Tuning an antibody Fv against a probable 3-hydroxyisobutyrate dehydrogenase

The target, a probable 3-hydroxyisobutyrate dehydrogenase from Actinomycetes: MTGTGKSASDVVIVGAARTPFGKLLGAMGASITHCGPAGTGQAVKACNNMILAVHQIVLSEALVLGERLGLDPQAFFDVVSNATGNSWALSVNAPIPGLVKGSPANRDFEPGFAATLMLEDLGLAMEAAEQTDTDTVLGRIAANQYAKFVEGGNGGKGFSAIIDQVRHS

The starting Fv: VH: EVQLVESGGGLVQPGGSLRLSCAASGFTVSSYRMHWVRQAPGKGLEWVASIRLRVGTTYYADSVKGRFTISADTSKNTAYLQMNSLRAEDTAVYYCARDLYGFLDGFMAYWGQGTLVTVSS VL: DIQMTQSPSSLSASVGDRVTITCRASQSVVDFLAWYQQKPGKAPKLLIYSADSLQSGVPSRFSGSRSGTDFTLTISSLQPEDFATYYCQQSFYLPLTFGQGTKVEIK

The two are predicted to dock like this:
Amino acid sequence: MTGTGKSASDVVIVGAARTPFGKLLGAMGASITHCGPAGTGQAVKACNNMILAVHQIVLSEALVLGERLGLDPQAFFDVVSNATGNSWALSVNAPIPGLVKGSPANRDFEPGFAATLMLEDLGLAMEAAEQTDTDTVLGRIAANQYAKFVEGGNGGKGFSAIIDQVRHS
Amino acid sequence: EVQLVESGGGLVQPGGSLRLSCAASGFTVSSYRMHWVRQAPGKGLEWVASIRLRVGTTYYADSVKGRFTISADTSKNTAYLQMNSLRAEDTAVYYCARDLYGFLDGFMAYWGQGTLVTVSS
Amino acid sequence: DIQMTQSPSSLSASVGDRVTITCRASQSVVDFLAWYQQKPGKAPKLLIYSADSLQSGVPSRFSGSRSGTDFTLTISSLQPEDFATYYCQQSFYLPLTFGQGTKVEIK
């Protein structure tokens, strides 16, 4: 009985069935795009989290590269967070302890946003990409990397913990 | 337990047709990418076709494009390979396989036992 | 199409030996590479996915590695049950392509 009475902009109920939705929210979002704004929100989330996954991985690679070149992580942060290489992944969620006060790295990667949830969102993005014939090369690579990370038993860690996989690869 | 069981192989003359079936259990065929892979006697593995039913995409090797059709039936939880205009070089054991993850392509974690197709006069 | 070149085509080794099989892709496939084991009369079995990730239920003596377009399957201590043909396969591009295989014979 609950859930009836949603605004007309959310649902148009006519004799036709709504499009089928898979388990993946991205597929439901693509179907909802034909039905109105609710599908747009899920599509934006899938796209955003694909971008975030790639940012977190490439940042982790750059930090590890910097370490192997002898750069101090704090010096890296001070320069790059004020340059074109900056991102939310660095300025808010840096995966090295001590760089950002509130980041999960300071708490052994206790999650706000778990790696298994990032993998789920990447799966939604990959299905939407196939449905739209969009070649998301970096998205596919990110999905594969998070799948390896989660399969390795790290799904319960914050998604920025991916740096540990990068460091030990 | 994931299981795949192929059937429908046999002896057929050149130009003939066969339909292979891959009955799946332990998962829903629409949720994963399914493949057909073949192996000619004494030879290596050759990818033939793939389907992701939920997305509606199919892909074919050039050697079979236009002659073979991959499909699936969710009500029977079965994938199919319709093979038309068969040639002697299509003689092989045909395997069906499923990907490891529903959204990653081509890491074929589960295989059936195979079914032999012989194309001979 | 991506050509996968395996070497050697065959090898013989004793129980306990370290065995190395290589596979070279004609261009980058990133880490979208799998290794399969196939015994006579049987279906292939996935050993390694994503270049270096061990499939569930596969013994830890199997490992994979990547250096650029070169991929290596290593069996650290060969066992009698490892007599088989091994295939690499890339999945970054369509068509999916396999190496020609490496037959491992146990002395």

Binder residues carry H: (heavy chain) or L: (light chain), and target residues have no prefix. Numbering is sequential along each chain. All structures and binding changes here are computed predictions, not measurements.

The site is helical. The heavy-chain loops CDR-H1 and CDR-H2 face the acidic pair Glu127 and Glu130, while the light chain lies along Arg140, Ile141, Asn144 and Lys148. CDR-H3 reaches from Leu119 to Glu151. Each step modifies the current lead, the best design so far, and is judged against it.

Step 1. The framework residue L:Tyr49 grazes Glu151. If the binder carried L:Tyr49Glu, would its predicted binding get stronger?

Result: No, it is predicted to weaken, so the starting design stays. The glutamate only brushes Lys148, and placing an acid near Glu151 may be unfavorable.

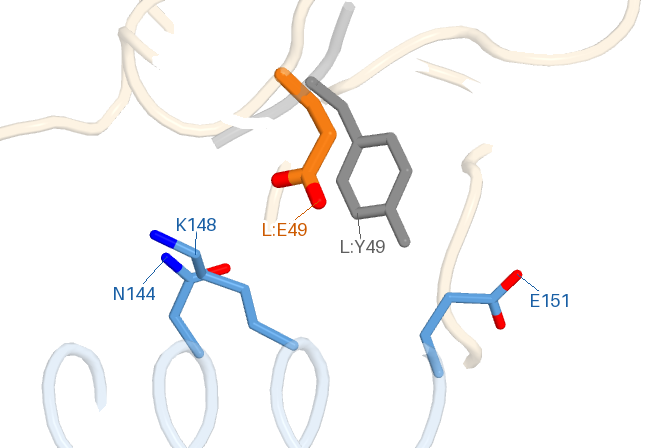
L:Tyr49Glu beside Asn144, Lys148 and Glu151, with the old side chain gray, the new one orange and target residues blue. Each close-up shows one of several predicted models, with close polar atoms joined by dashes; the text follows the consensus of the predictions, so the two can differ.

Step 2. H:Leu100, in CDR-H3, has no lasting contact with the target. Is H:Leu100Lys likely to make the binder stickier?

Result: Yes, it is predicted to be stickier and becomes the current lead. The lysine forms a salt bridge with Glu151, which also gains a hydrogen bond from L:Tyr49. Giving this acid a positive partner probably explains the gain.

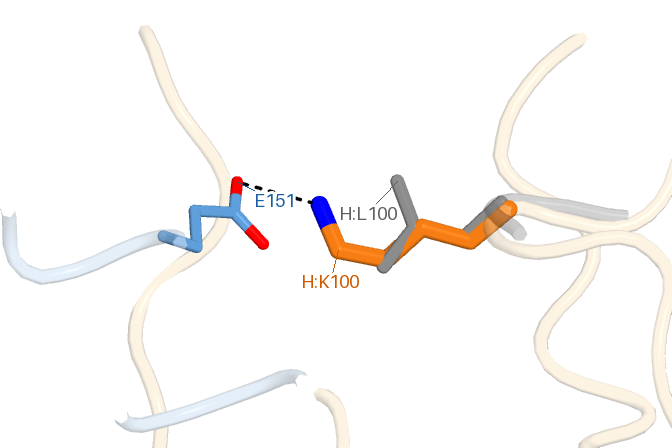
H:Leu100Lys beside Glu151, with the old binder laid onto the new pose.

Step 3. In the current lead, neither H:Gly102 nor H:Asp105 in CDR-H3 touches the target consistently. Does predicted binding get worse or better with H:Gly102Ser and H:Asp105Ile?

Result: Better, by the prediction, and both are kept. Neither new residue settles against the target, and H:Arg52 loses a salt bridge with Glu127, so the contacts do not explain the gain. Removing a negative charge that lay near Glu130 in the starting design might help.

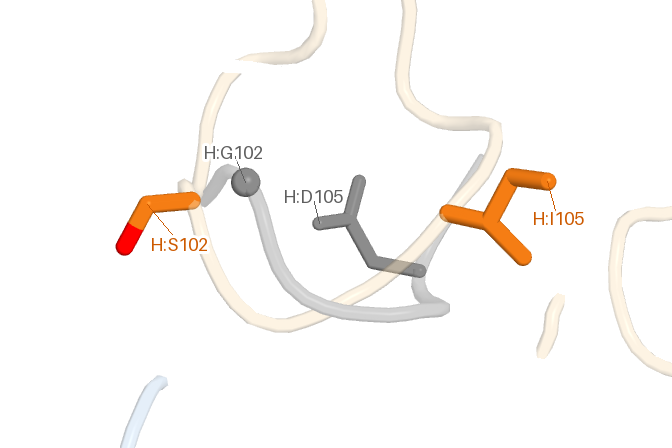
H:Asp105Ile and H:Gly102Ser, with no target residue close enough to draw.

Step 4. H:Arg33 in CDR-H1 forms a salt bridge with Glu130, while L:Ser50 in CDR-L2 hydrogen-bonds to Asn144 and rests against Lys148. Does H:Arg33Thr with L:Ser50Lys enhance modelled binding?

Result: No, it greatly reduces modelled binding, and both are dropped. The variant cannot be placed reliably on the target, so its contacts are unknown. Losing the salt bridge and putting a positive charge beside Lys148 are both plausible causes.

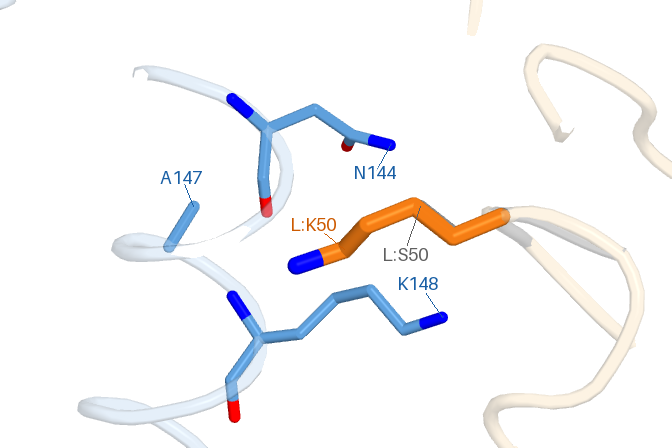
L:Ser50Lys near Asn144, Ala147 and Lys148, with the variant laid onto the earlier design's pose.

Step 5. H:Tyr101 in CDR-H3 lies against Ala147 and hydrogen-bonds to Glu151. L:Phe92 in CDR-L3 meets Arg140 through packing and a backbone hydrogen bond. With H:Tyr101Phe and L:Phe92Trp, would predicted binding get stronger?

Result: Yes, it is predicted to strengthen, and both carry forward. The pose shifts, and H:Arg52 loses its packing against Glu127 and its salt bridge with Glu130. H:Phe101 lies against Ala147 and Glu151, and H:Lys100 now packs against Glu151 too. L:Trp92 keeps the Arg140 contacts and extends to Val137 and Ile141. The larger ring may cover this hydrophobic patch better, though the credit cannot be divided between the substitutions.

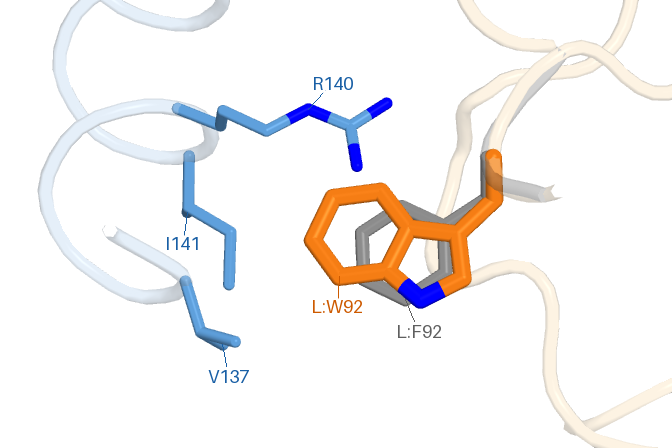
L:Phe92Trp beside Val137, Arg140 and Ile141, with the old binder laid onto the new pose.

Step 6. H:Arg52 in CDR-H2 now only skims Glu127 and Glu130. Is H:Arg52His likely to make the binder stickier?

Result: Yes, it is expected to be stickier, and the histidine joins the current lead. It hardly touches Glu127, but the pose adjusts so that H:Ser102 hydrogen-bonds to Glu127 and L:Tyr49 rests on Glu151. The benefit seems indirect, with a shorter side chain perhaps letting other residues settle.

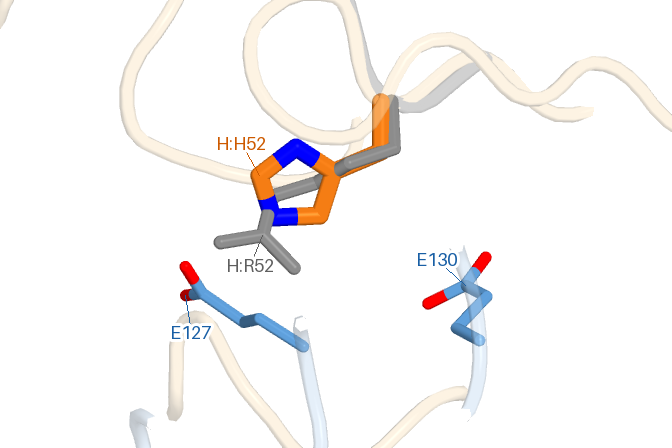
H:Arg52His beside Glu127 and Glu130.

Step 7. H:Val55 in CDR-H2 nestles against Glu127, Glu130 and Gln131, and L:Trp92 covers Val137, Arg140 and Ile141. Does predicted binding get worse or better with H:Val55Thr and L:Trp92Gln?

Result: Worse, by the prediction, so neither is kept. In a shifted pose, the threonine retains the packing, and both it and H:His52 hydrogen-bond to Glu130. The glutamine hydrogen-bonds to Arg140 but gives up the ring's packing. Hydrogen bonds from L:Asp31 to Asn144 and from L:Ser91 to Arg140 also disappear. The new polar contacts apparently fail to offset these losses.

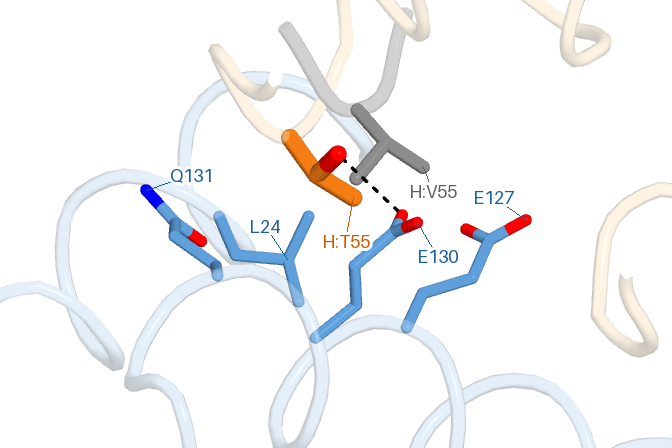
H:Val55Thr beside Leu24, Glu127, Glu130 and Gln131.

Step 8. H:His52 grazes Glu127, and L:Asp52 in CDR-L2 forms a salt bridge with Lys148. Does H:His52Arg with L:Asp52Trp enhance computed binding?

Result: No, it reduces computed binding, and the current lead stands. The arginine regains its bridge to Glu130, but H:Ser102 loses its bond to Glu127 and H:Phe103 leaves Ala143. The tryptophan leans on Lys148 without pairing its charge. Both that loss and the reversal of step 6 may contribute.

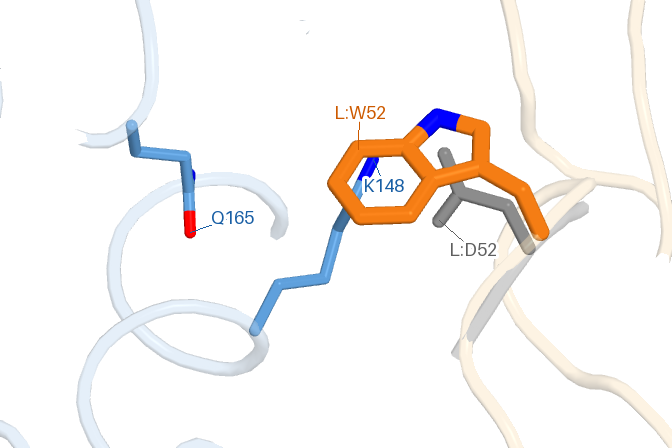
L:Asp52Trp beside Lys148 and Gln165.

Step 9. H:Leu104 in CDR-H3 sits against Asn144. If the binder carried H:Leu104Ser, would its predicted binding get stronger?

Result: No, it is predicted to weaken sharply, so leucine stays. The serine makes no lasting contact, and the pose shifts. H:Phe101 comes away from Glu151, H:Ser102 from Glu127 and H:Phe103 from Ala147. The leucine's bulk probably helps seat the whole loop.

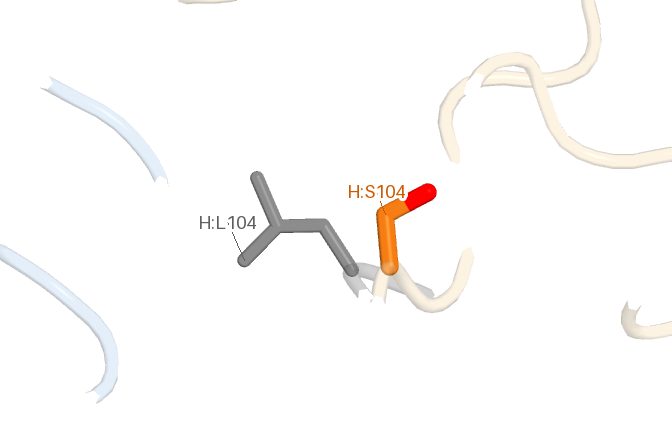
H:Leu104Ser, with the old binder laid onto the new pose and no target residue close enough to draw.

Step 10. H:Ser102 hydrogen-bonds to Glu127. Is H:Ser102Tyr likely to make the binder stickier?

Result: No, predicted binding is about the same, and serine is retained. As the pose shifts, the tyrosine lies against Gly123 and Glu127, H:His52 hydrogen-bonds to Glu127, and H:Phe103 reaches Met126. These contacts may roughly balance the loss of the serine's bond.

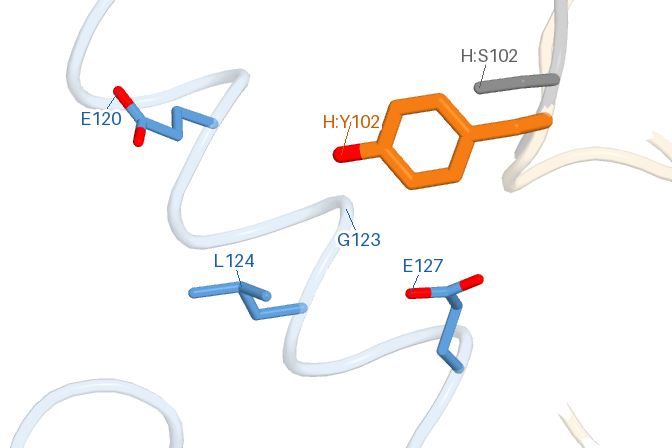
H:Ser102Tyr beside Glu120, Gly123, Leu124 and Glu127.

Step 11. In CDR-H2, H:Arg54 forms a salt bridge with Glu127 and H:Tyr59 hydrogen-bonds to Glu130. Does predicted binding get worse or better with H:Arg54Gln and H:Tyr59Asp?

Result: Worse, as modelled, and both are discarded. The pose moves, the glutamine only brushes Glu127, and the aspartate sits close to the similarly charged Glu130. A more negative loop is probably a poor match for these acids.

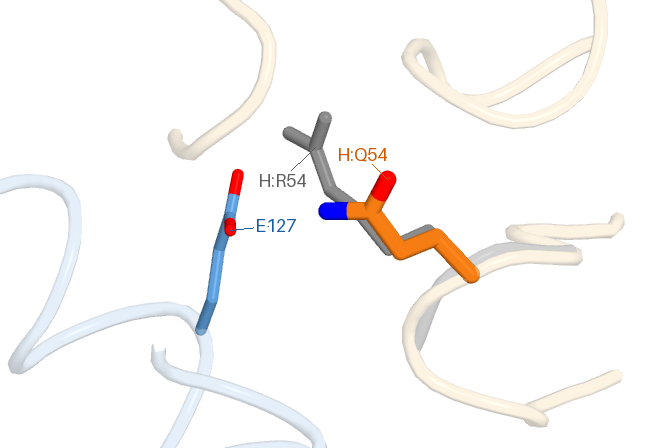
H:Arg54Gln beside Glu127, with the old binder laid onto the new pose.

Step 12. H:Tyr59 still hydrogen-bonds to Glu130 in the current lead. Does H:Tyr59His enhance computed binding?

Result: No, computed binding is essentially unaltered, and tyrosine stays. The histidine scarcely reaches Glu130, which suggests that this hydrogen bond contributes little.

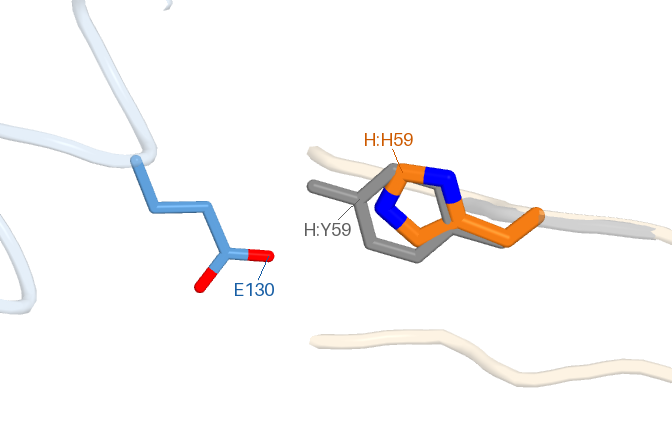
H:Tyr59His beside Glu130.

Step 13. H:Phe107 in CDR-H3 grazes Asn144. L:Asp31 in CDR-L1 hydrogen-bonds to Asn144 and Gln145 and forms a salt bridge with Lys148. With H:Phe107Ser and L:Asp31Leu, would predicted binding get stronger?

Result: No, it is predicted to be far weaker, and neither is kept. In the shifted pose, the serine has no lasting contact and the leucine only skims Asn144 and Gln145. Leucine cannot supply the aspartate's polar bonds, a likely cost, though removing the phenylalanine may also unsettle CDR-H3.

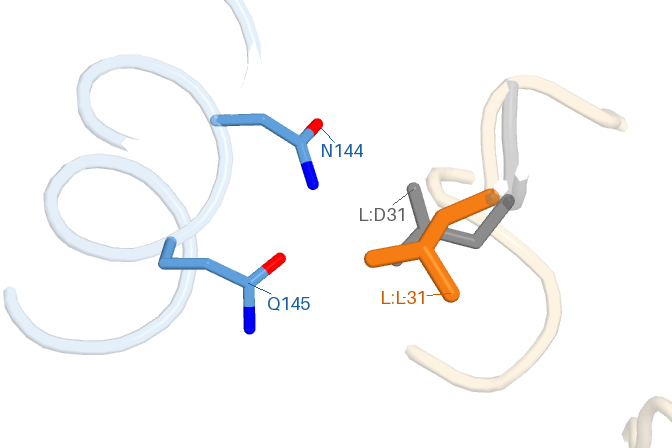
L:Asp31Leu beside Asn144 and Gln145, with the old binder laid onto the new pose.

Step 14. H:Met34 in CDR-H1 makes no consistent contact with the target. Is H:Met34Ile likely to make the binder stickier?

Result: No, binding is expected to stay much the same, and methionine remains. The isoleucine does not engage the target either, so this hydrophobic exchange probably leaves the interface alone.

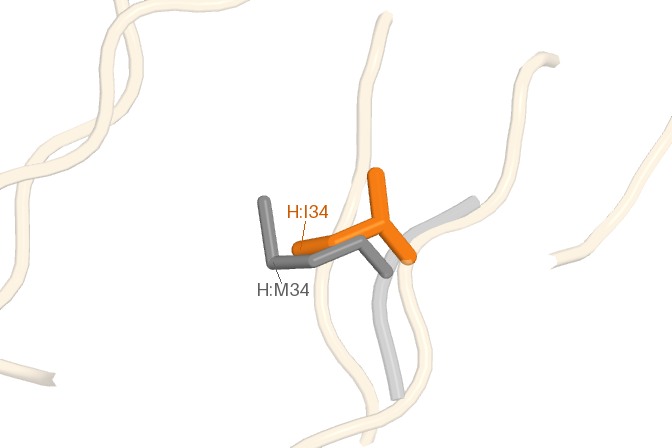
H:Met34Ile, with no target residue close enough to draw.

Step 15. H:Leu104 rests on Asn144, and L:Trp92 spans Val137, Arg140 and Ile141. Does predicted binding get worse or better with H:Leu104Gln and L:Trp92Glu?

Result: Much worse, by the prediction, so both are rejected. The glutamine hydrogen-bonds to Asn144 and the glutamate forms a salt bridge with Arg140, but both positions lose their packing. The pose shifts, H:Lys100 and H:Phe101 stop packing against Glu151, and H:Ser102 loses its bond to Glu127. As in steps 7 and 9, polar side chains seem poor replacements for hydrophobic bulk here.

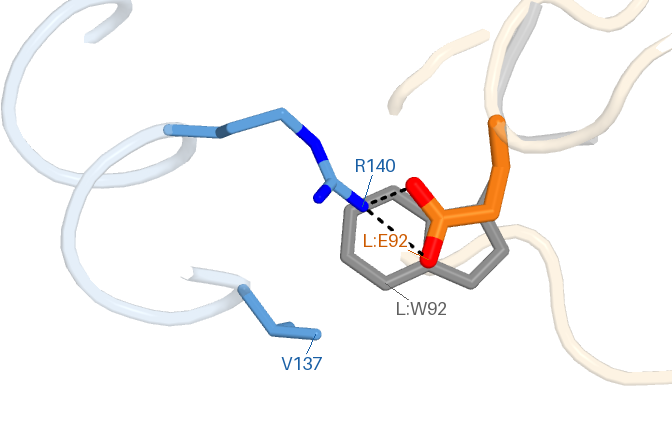
L:Trp92Glu beside Val137 and Arg140, with the old binder laid onto the new pose.

The best design overall is the one from step 6, predicted to bind far better than the start, with a confidently modelled interface. It carries H:Arg52His, H:Leu100Lys, H:Tyr101Phe, H:Gly102Ser, H:Asp105Ile and L:Phe92Trp.

Its sequence: VH: EVQLVESGGGLVQPGGSLRLSCAASGFTVSSYRMHWVRQAPGKGLEWVASIHLRVGTTYYADSVKGRFTISADTSKNTAYLQMNSLRAEDTAVYYCARDKFSFLIGFMAYWGQGTLVTVSS VL: DIQMTQSPSSLSASVGDRVTITCRASQSVVDFLAWYQQKPGKAPKLLIYSADSLQSGVPSRFSGSRSGTDFTLTISSLQPEDFATYYCQQSWYLPLTFGQGTKVEIK

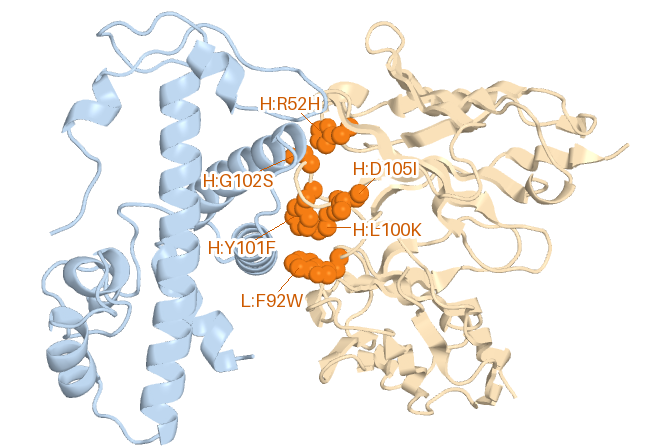
The whole final complex, with the target pale blue, the binder pale orange and side chains that differ from the start as orange spheres.

Against this target, the predictions favor matched charges: H:Arg33 at Glu130, H:Arg54 at Glu127, H:Lys100 at Glu151, and L:Asp31 and L:Asp52 at Lys148. They also favor hydrophobic bulk, with H:Leu104 on Asn144, H:Phe101 on Ala147, and L:Trp92 across Val137, Arg140 and Ile141. Of these positions, only H:Lys100 and H:Leu104 are tested singly, so the others rest on paired substitutions.

H:His52 is favored over arginine despite the nearby acids, while H:Ser102Tyr, H:Tyr59His and H:Met34Ile are tolerated. The predictions argue against acids near Glu130 or Glu151, a positive charge beside Lys148, and trading the packing of H:Leu104 or L:Trp92 for polar side chains, even ones that form a new hydrogen bond or salt bridge.